# Shaping a nanobody against a DUF4242 protein

The target is a bacterial DUF4242 domain-containing protein.

Target sequence: MHRYMVVRTFPAGALAGLDAAGKKAVNKCNSTHNVKWVYSYANADKTKTFCIYEGPNEQAIRDAAASNKIPVDDIIEIPVVLKPK

Starting nanobody, numbered sequentially along the chain: EVQLLESGGGLVQPGGSLRLSCAASGRTSSIDAMGWFRQAPGKGREFVATIGLSDGRTYYGDSVKGRFTISRDNSKNTAYLQMNSLRAEDTAVYYCAALENAPHPTFFVFNMDYWGQGTQVTVSS

All structures and binding outcomes here are computed predictions, not laboratory measurements.

## CDR3 and the surface around target Lys69

Would P103Y/F110N leave the nanobody binding any differently from the starting design, the initial baseline?

Yes, it is predicted to bind more weakly, so the baseline stays. Binder Pro103 rests against target Ser67, Asn68 and Lys69, whereas Tyr103 meets target Lys28 and Cys29. Binder Asn110 still touches target Phe10 but gives up Ile70, and framework contacts with target Pro11 and Ala12 disappear. A polar amide may suit this nonpolar patch poorly, though either mutation could be responsible.

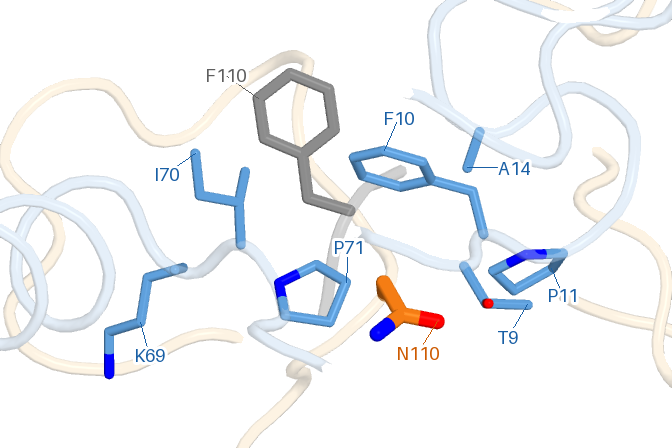
F110N near target Phe10, Pro11, Ile70 and Pro71, with the old side chain gray, the new one orange and target residues blue. Each close-up shows one of several predicted models, with close polar atoms joined by dashes; some don't hold up in repeat predictions, and the text doesn't count them.

With L99I/D113F, does the binder become less sticky toward the target?

Yes, it is modelled as less sticky. In the baseline, binder Leu99 grazes target Lys69, and binder Asp113 forms a salt bridge with that lysine. Phenylalanine cannot supply the negative charge, a plausible cost, but this candidate cannot be placed reliably enough to read its contacts.

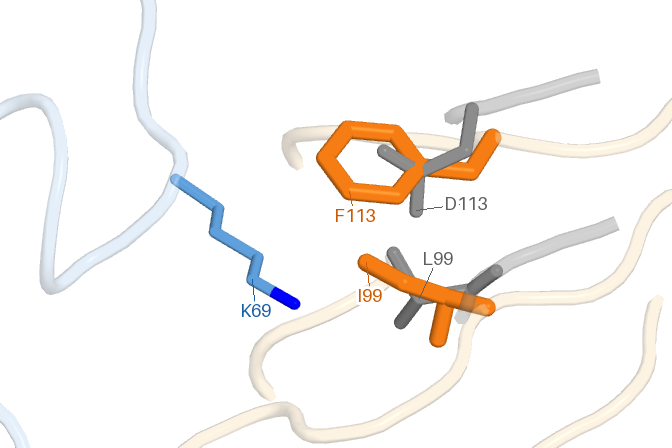
L99I/D113F beside target Lys69.

Might F107T/N111D make this nanobody a weaker binder?

Yes, a weaker binder is predicted. Binder Phe107 only skims target Gly17, while binder Asn111 lies against target Lys69 and Pro71 and shares a backbone hydrogen bond with the lysine. The candidate's position on the target is uncertain, so contacts cannot explain the decline.

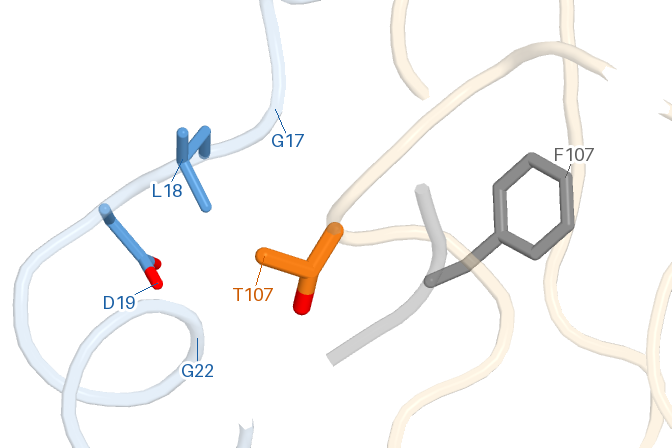
F107T, laid onto the earlier design's pose, near target Gly17, Leu18, Asp19 and Gly22.

In which direction does F107V/N111P shift affinity?

Upward: predicted affinity rises, and this candidate becomes the baseline. Binder Val107 settles against target Leu18 and Gly22, where the larger ring made little contact. Binder Pro111 loses the backbone bond to target Lys69 but stays against Pro71. Elsewhere, binder Phe108 reaches target Ile70, and binder Tyr59 hydrogen-bonds to target Asp19. Valine may fit better and proline may stiffen CDR3, but their contributions cannot be separated.

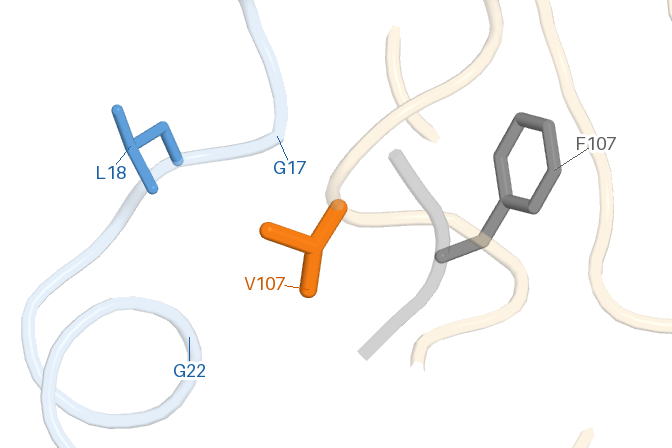
F107V with target Gly17, Leu18 and Gly22.

Can I order F110S/P111A without worrying about losing binding?

No, binding is expected to drop sharply. Binder Ser110 touches target Phe10 and Pro11 as phenylalanine does, but offers much less nonpolar surface. Binder Ala111 contacts target Lys69 instead of Pro71, and binder Pro103 slips from target Asn68 and Lys69 to Ser67. Poorer burial and a looser loop are both possible causes.

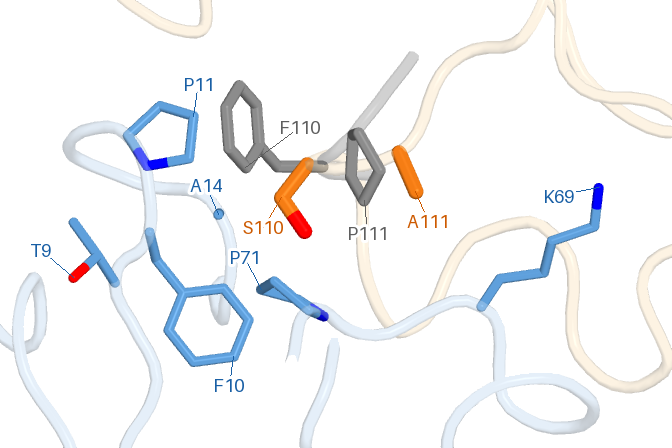
F110S/P111A near target Phe10, Pro11, Lys69 and Pro71.

Assuming E100N/V107H were built, would it beat the baseline?

Probably not; it falls short in the prediction. Binder position 100 keeps its hydrogen bond to target Lys69, made through the binder's backbone. Binder His107, however, leaves target Leu18 and Gly22, and binder His104 no longer nestles against target Val26 and Asn68. Like phenylalanine, histidine may be the wrong shape for the space valine occupies.

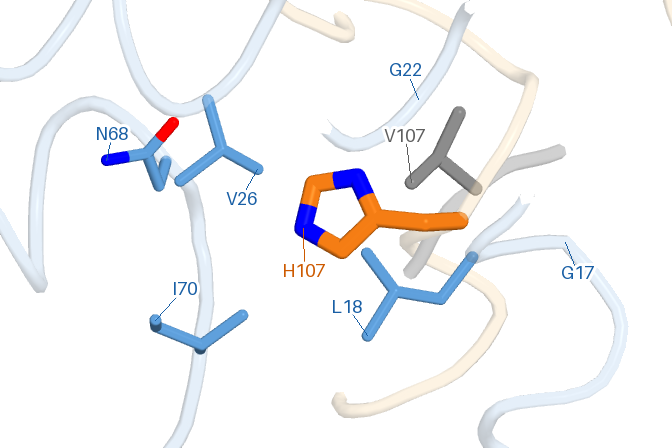
V107H among target Gly17, Leu18, Gly22, Val26 and Asn68.

Would A102V leave the nanobody binding any differently from the baseline?

Yes, far more weakly, according to the prediction. Binder Val102 makes fuller contact with target Lys69 than alanine does, but neighboring binder Pro103 loses target Asn68 and Lys69. The bond from binder Tyr59 to target Asp19 also goes. This mutation stands alone, and its extra bulk appears to push the loop out of place.

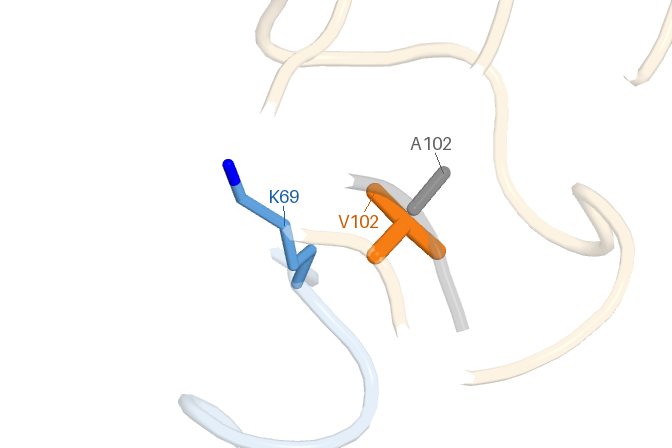
A102V beside target Lys69.

## CDR2 and the flanks of CDR3

With Y59I, does the binder become less sticky toward the target?

No, it is predicted to become much stickier, and Y59I joins F107V/N111P in the baseline. Binder Tyr59, in CDR2, touches target Gly17 and hydrogen-bonds to Asp19. Ile59 gives up that bond but covers target Ala16 as well as Gly17, while binder Arg57 gains a hydrogen bond to the Gly17 backbone. A shorter nonpolar side chain probably lets CDR2 sit more snugly against these small loop residues.

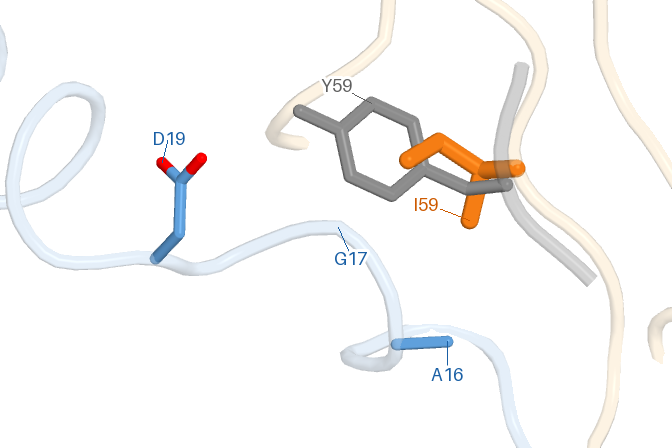
Y59I with target Ala16, Gly17 and Asp19.

Could you tell me whether N101D/D113E makes this a weaker binder?

Yes, it is computed to be weaker. Binder position 101 remains at the fringe of target Lys69, and binder Glu113 preserves the salt bridge that aspartate makes there. The contacts do not explain the loss, but more negative charge near a lysine is evidently no guarantee of a gain.

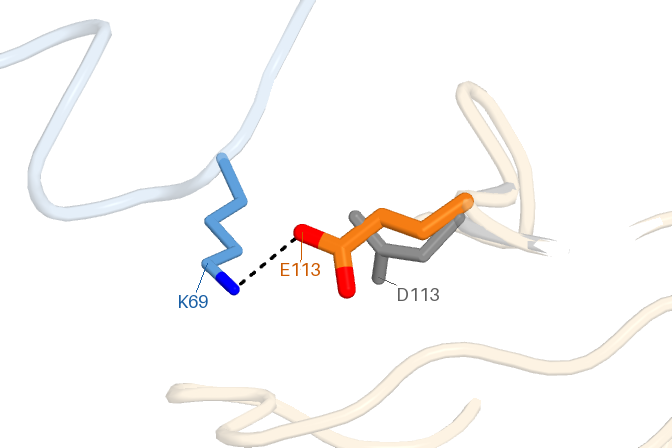
D113E beside target Lys69.

Which way does I59Y/V107P move affinity for the target?

Downward: predicted affinity falls steeply. Binder Tyr59 still touches target Ala16 and Gly17, but binder Arg57 loses its bond to target Gly17 and its salt bridge with Asp19. Binder Pro107 keeps target Gly22 and loses Leu18. Undoing the favorable Y59I probably accounts for part of the fall, and proline may add to it.

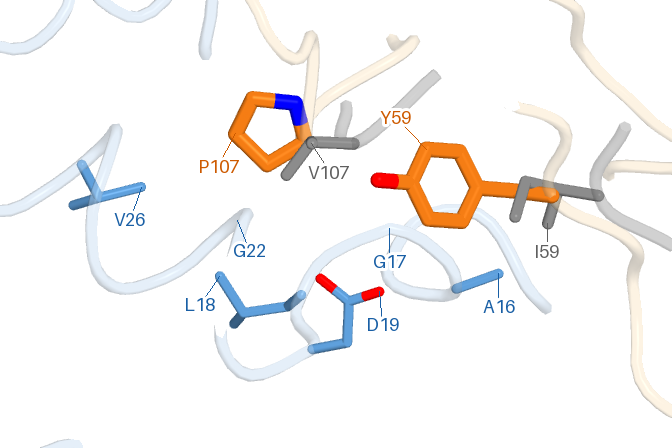
I59Y/V107P near target Ala16, Gly17, Leu18, Asp19 and Gly22.

Can I order V109I/D113A without fear of weaker binding?

No, modelled binding drops. Binder Ile109 keeps valine's contact with target Ala14 and adds a backbone hydrogen bond there, but binder Ala113 cannot pair with target Lys69. In the binder's framework, Phe37 leaves target Pro11, and Arg45 and Phe47 lose their backbone bonds to target Ala12. These losses seem to outweigh the new bond.

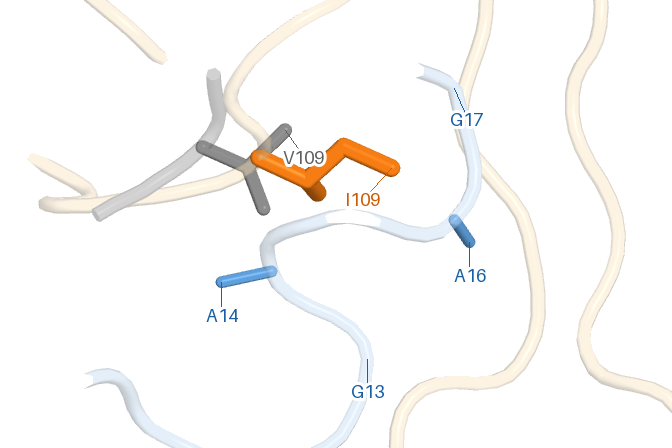
V109I with target Gly13, Ala14, Ala16 and Gly17.

If L99I/V107K were built, would it outdo the baseline?

Probably not; it is predicted to fall far short. Binder Ile99 touches target Lys69 just as leucine does. Binder Lys107 abandons target Leu18 and Gly22 without finding a stable partner, and binder His104 loses its hold on target Asn68. A long, charged side chain at valine's small nonpolar site is the likelier culprit, though it is not tested alone.

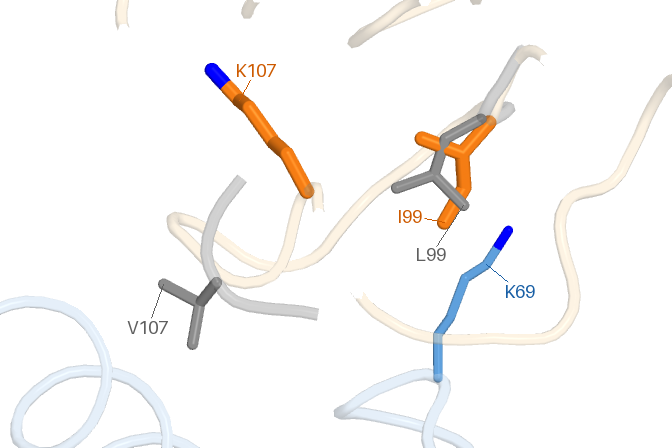
L99I/V107K with target Lys69, the old binder laid onto the new pose.

Would I59K leave binding any different from the baseline's?

Yes, computed binding is much weaker. Binder Lys59 forms a salt bridge with target Asp19 and stays against Gly17, yet it loses target Ala16, and binder Arg57 no longer bonds to the Gly17 backbone. Tyrosine and lysine can both reach Asp19, and both trail isoleucine, suggesting that nonpolar fit matters more here than a polar partner.

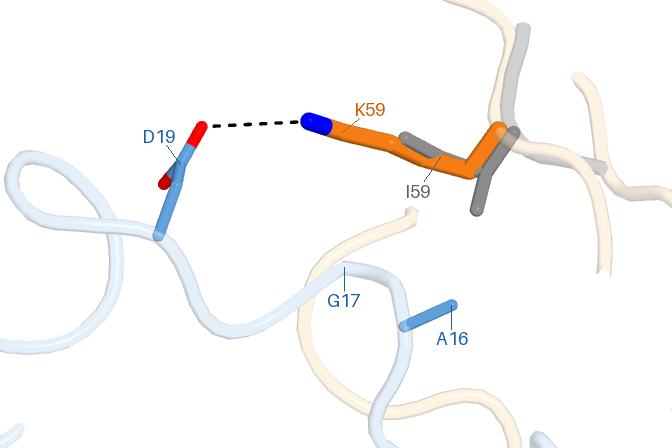
I59K with target Ala16, Gly17 and Asp19.

## CDR3 along the target's loops and helices

With T106Q/V109L, does the binder lose stickiness toward the target?

No, it is modelled as stickier, and both mutations enter the baseline. Binder Gln106, like threonine, only brushes target Gly17. Binder Leu109 stays against target Ala14 and adds a backbone hydrogen bond to it, while binder Val107 gains one to target Leu18. Some contacts fade, including those from CDR2 to target Gly17. Since Ile109 also bonds to Ala14 in a losing candidate, the broader backbone pairing may be what helps. Neither mutation can take sole credit.

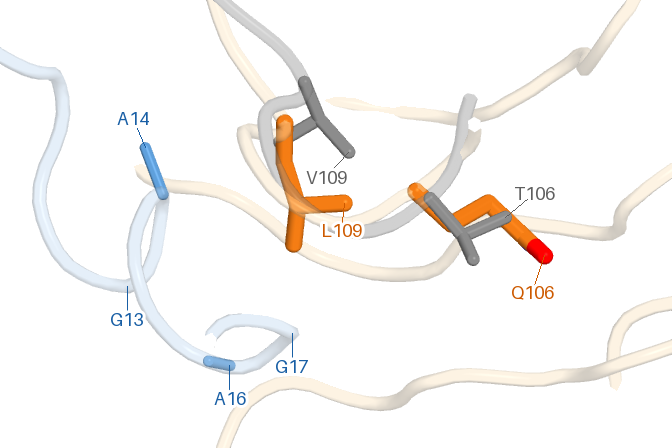
T106Q/V109L along target Gly13, Ala14, Ala16 and Gly17.

Might E100D/P111A make the nanobody a weaker binder?

Yes, a far weaker one is predicted. Binder Asp100 keeps the backbone-mediated bond to target Lys69. Binder Ala111 loses proline's faint contacts with target Ile70 and Pro71, while binder Phe37 and Leu99 part from target Pro11 and Lys69, respectively. Both candidates carrying P111A fare badly, hinting that proline helps by shaping the loop, although each has another mutation.

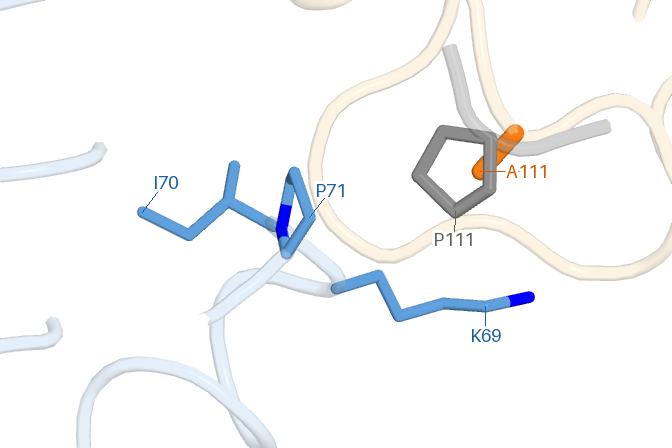
P111A near target Lys69, Ile70 and Pro71.

In which direction would you expect H104K/Q106T to shift affinity?

Downward, and by a large predicted margin. Binder His104 lies against target Ala25 and Asn68 and hydrogen-bonds to the latter, whereas Lys104 makes no lasting contact. Binder Thr106 loses glutamine's light touch on target Gly17, and the backbone bond from binder Val107 to target Leu18 disappears. Flexible lysine probably cannot replace a compact ring that offers both surface contact and hydrogen bonding, though the reversal at 106 may contribute.

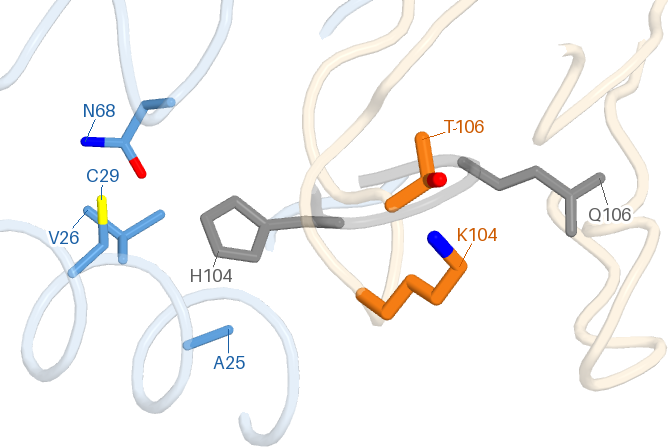
H104K/Q106T with target Ala25, Val26, Cys29 and Asn68.

Can I order F108Y/L109F and count on keeping the binding?

No, a large drop in binding is expected. Binder Phe108 fills a hydrophobic pocket formed by target Leu15, Leu18, Val26 and Ile70. Tyr108 has no settled contact, and binder Phe109 takes over the pocket, leaving target Ala14. Binder Val107 loses target Leu18, backbone bond included. The loop seems to slip by a residue, perhaps because the pocket accepts a plain ring more readily than one bearing a hydroxyl.

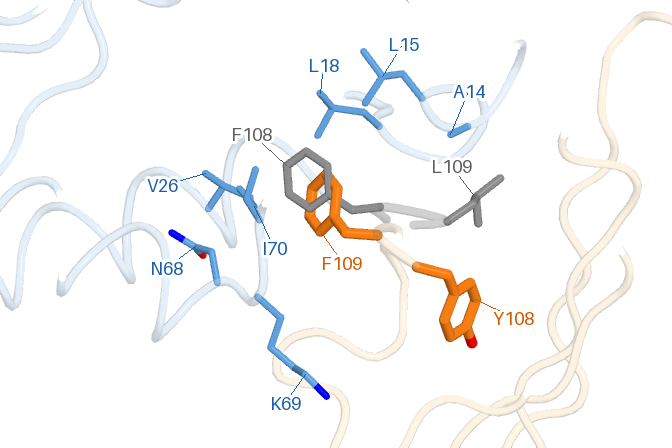
F108Y/L109F among target Ala14, Leu15, Leu18, Val26 and Ile70.

Assuming Q106Y/L109T were built, would it bind better than the baseline?

Probably not; its predicted binding is far poorer. Binder Tyr106 finds no steady partner where glutamine brushes target Gly17. Binder Thr109 hydrogen-bonds to the backbone of target Ala14, but loses leucine's close contact and backbone pairing there. The bond from binder Val107 to target Leu18 goes too. A small polar residue at 109 may support this stretch poorly, though tyrosine could share the blame.

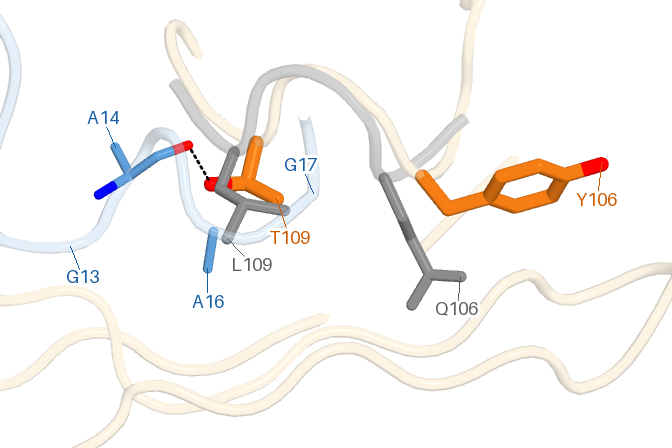
Q106Y/L109T along target Gly13, Ala14, Ala16 and Gly17.

## The whole interface

The best design overall carries Y59I/T106Q/F107V/V109L/N111P. It is predicted to bind far better than the starting nanobody, and its interface is modelled with confidence.

Its sequence: EVQLLESGGGLVQPGGSLRLSCAASGRTSSIDAMGWFRQAPGKGREFVATIGLSDGRTIYGDSVKGRFTISRDNSKNTAYLQMNSLRAEDTAVYYCAALENAPHPQVFLFPMDYWGQGTQVTVSS

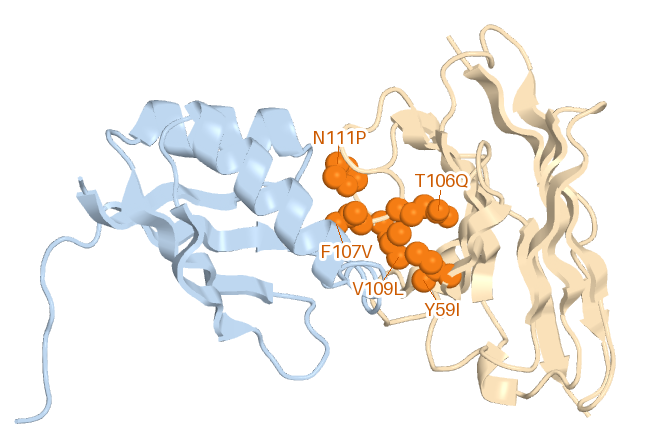
The whole final complex, with the target pale blue, the binder pale orange and side chains that differ from the start as orange spheres.

## What this target wants from a binder

The predictions favor a nonpolar center held in place by backbone hydrogen bonds. Binder Phe108 fills the pocket of target Leu15, Leu18, Val26 and Ile70, and binder Phe110 covers target Phe10 and Pro11. Alongside them, aliphatic Val107 and Leu109 of the binder pair with the backbone of target Leu18 and Ala14. In the framework, Phe37 meets target Pro11, while Arg45 and Phe47 bond to target Ala12.

Around that center, the favored binder has a branched nonpolar residue at 59 against target Ala16, a small one at 102, prolines at 103 and 111, and histidine at 104 against target Ala25 and Asn68. Binder Arg57 and Asp113 supply opposite charges for target Asp19 and Lys69. Binder Gln106 makes little contact, and its own contribution is unresolved.

The clearest mutations to avoid, because they are isolated, are valine at binder position 102 and lysine or tyrosine at 59. Paired mutations argue more tentatively against rings or lysine at 107, lysine at 104, tyrosine at 108, aromatic or polar residues at 109, polar residues at 110, alanine at 111 and replacing Asp113. In these predictions, a new contact, even a salt bridge, can be outweighed by what its neighbors lose.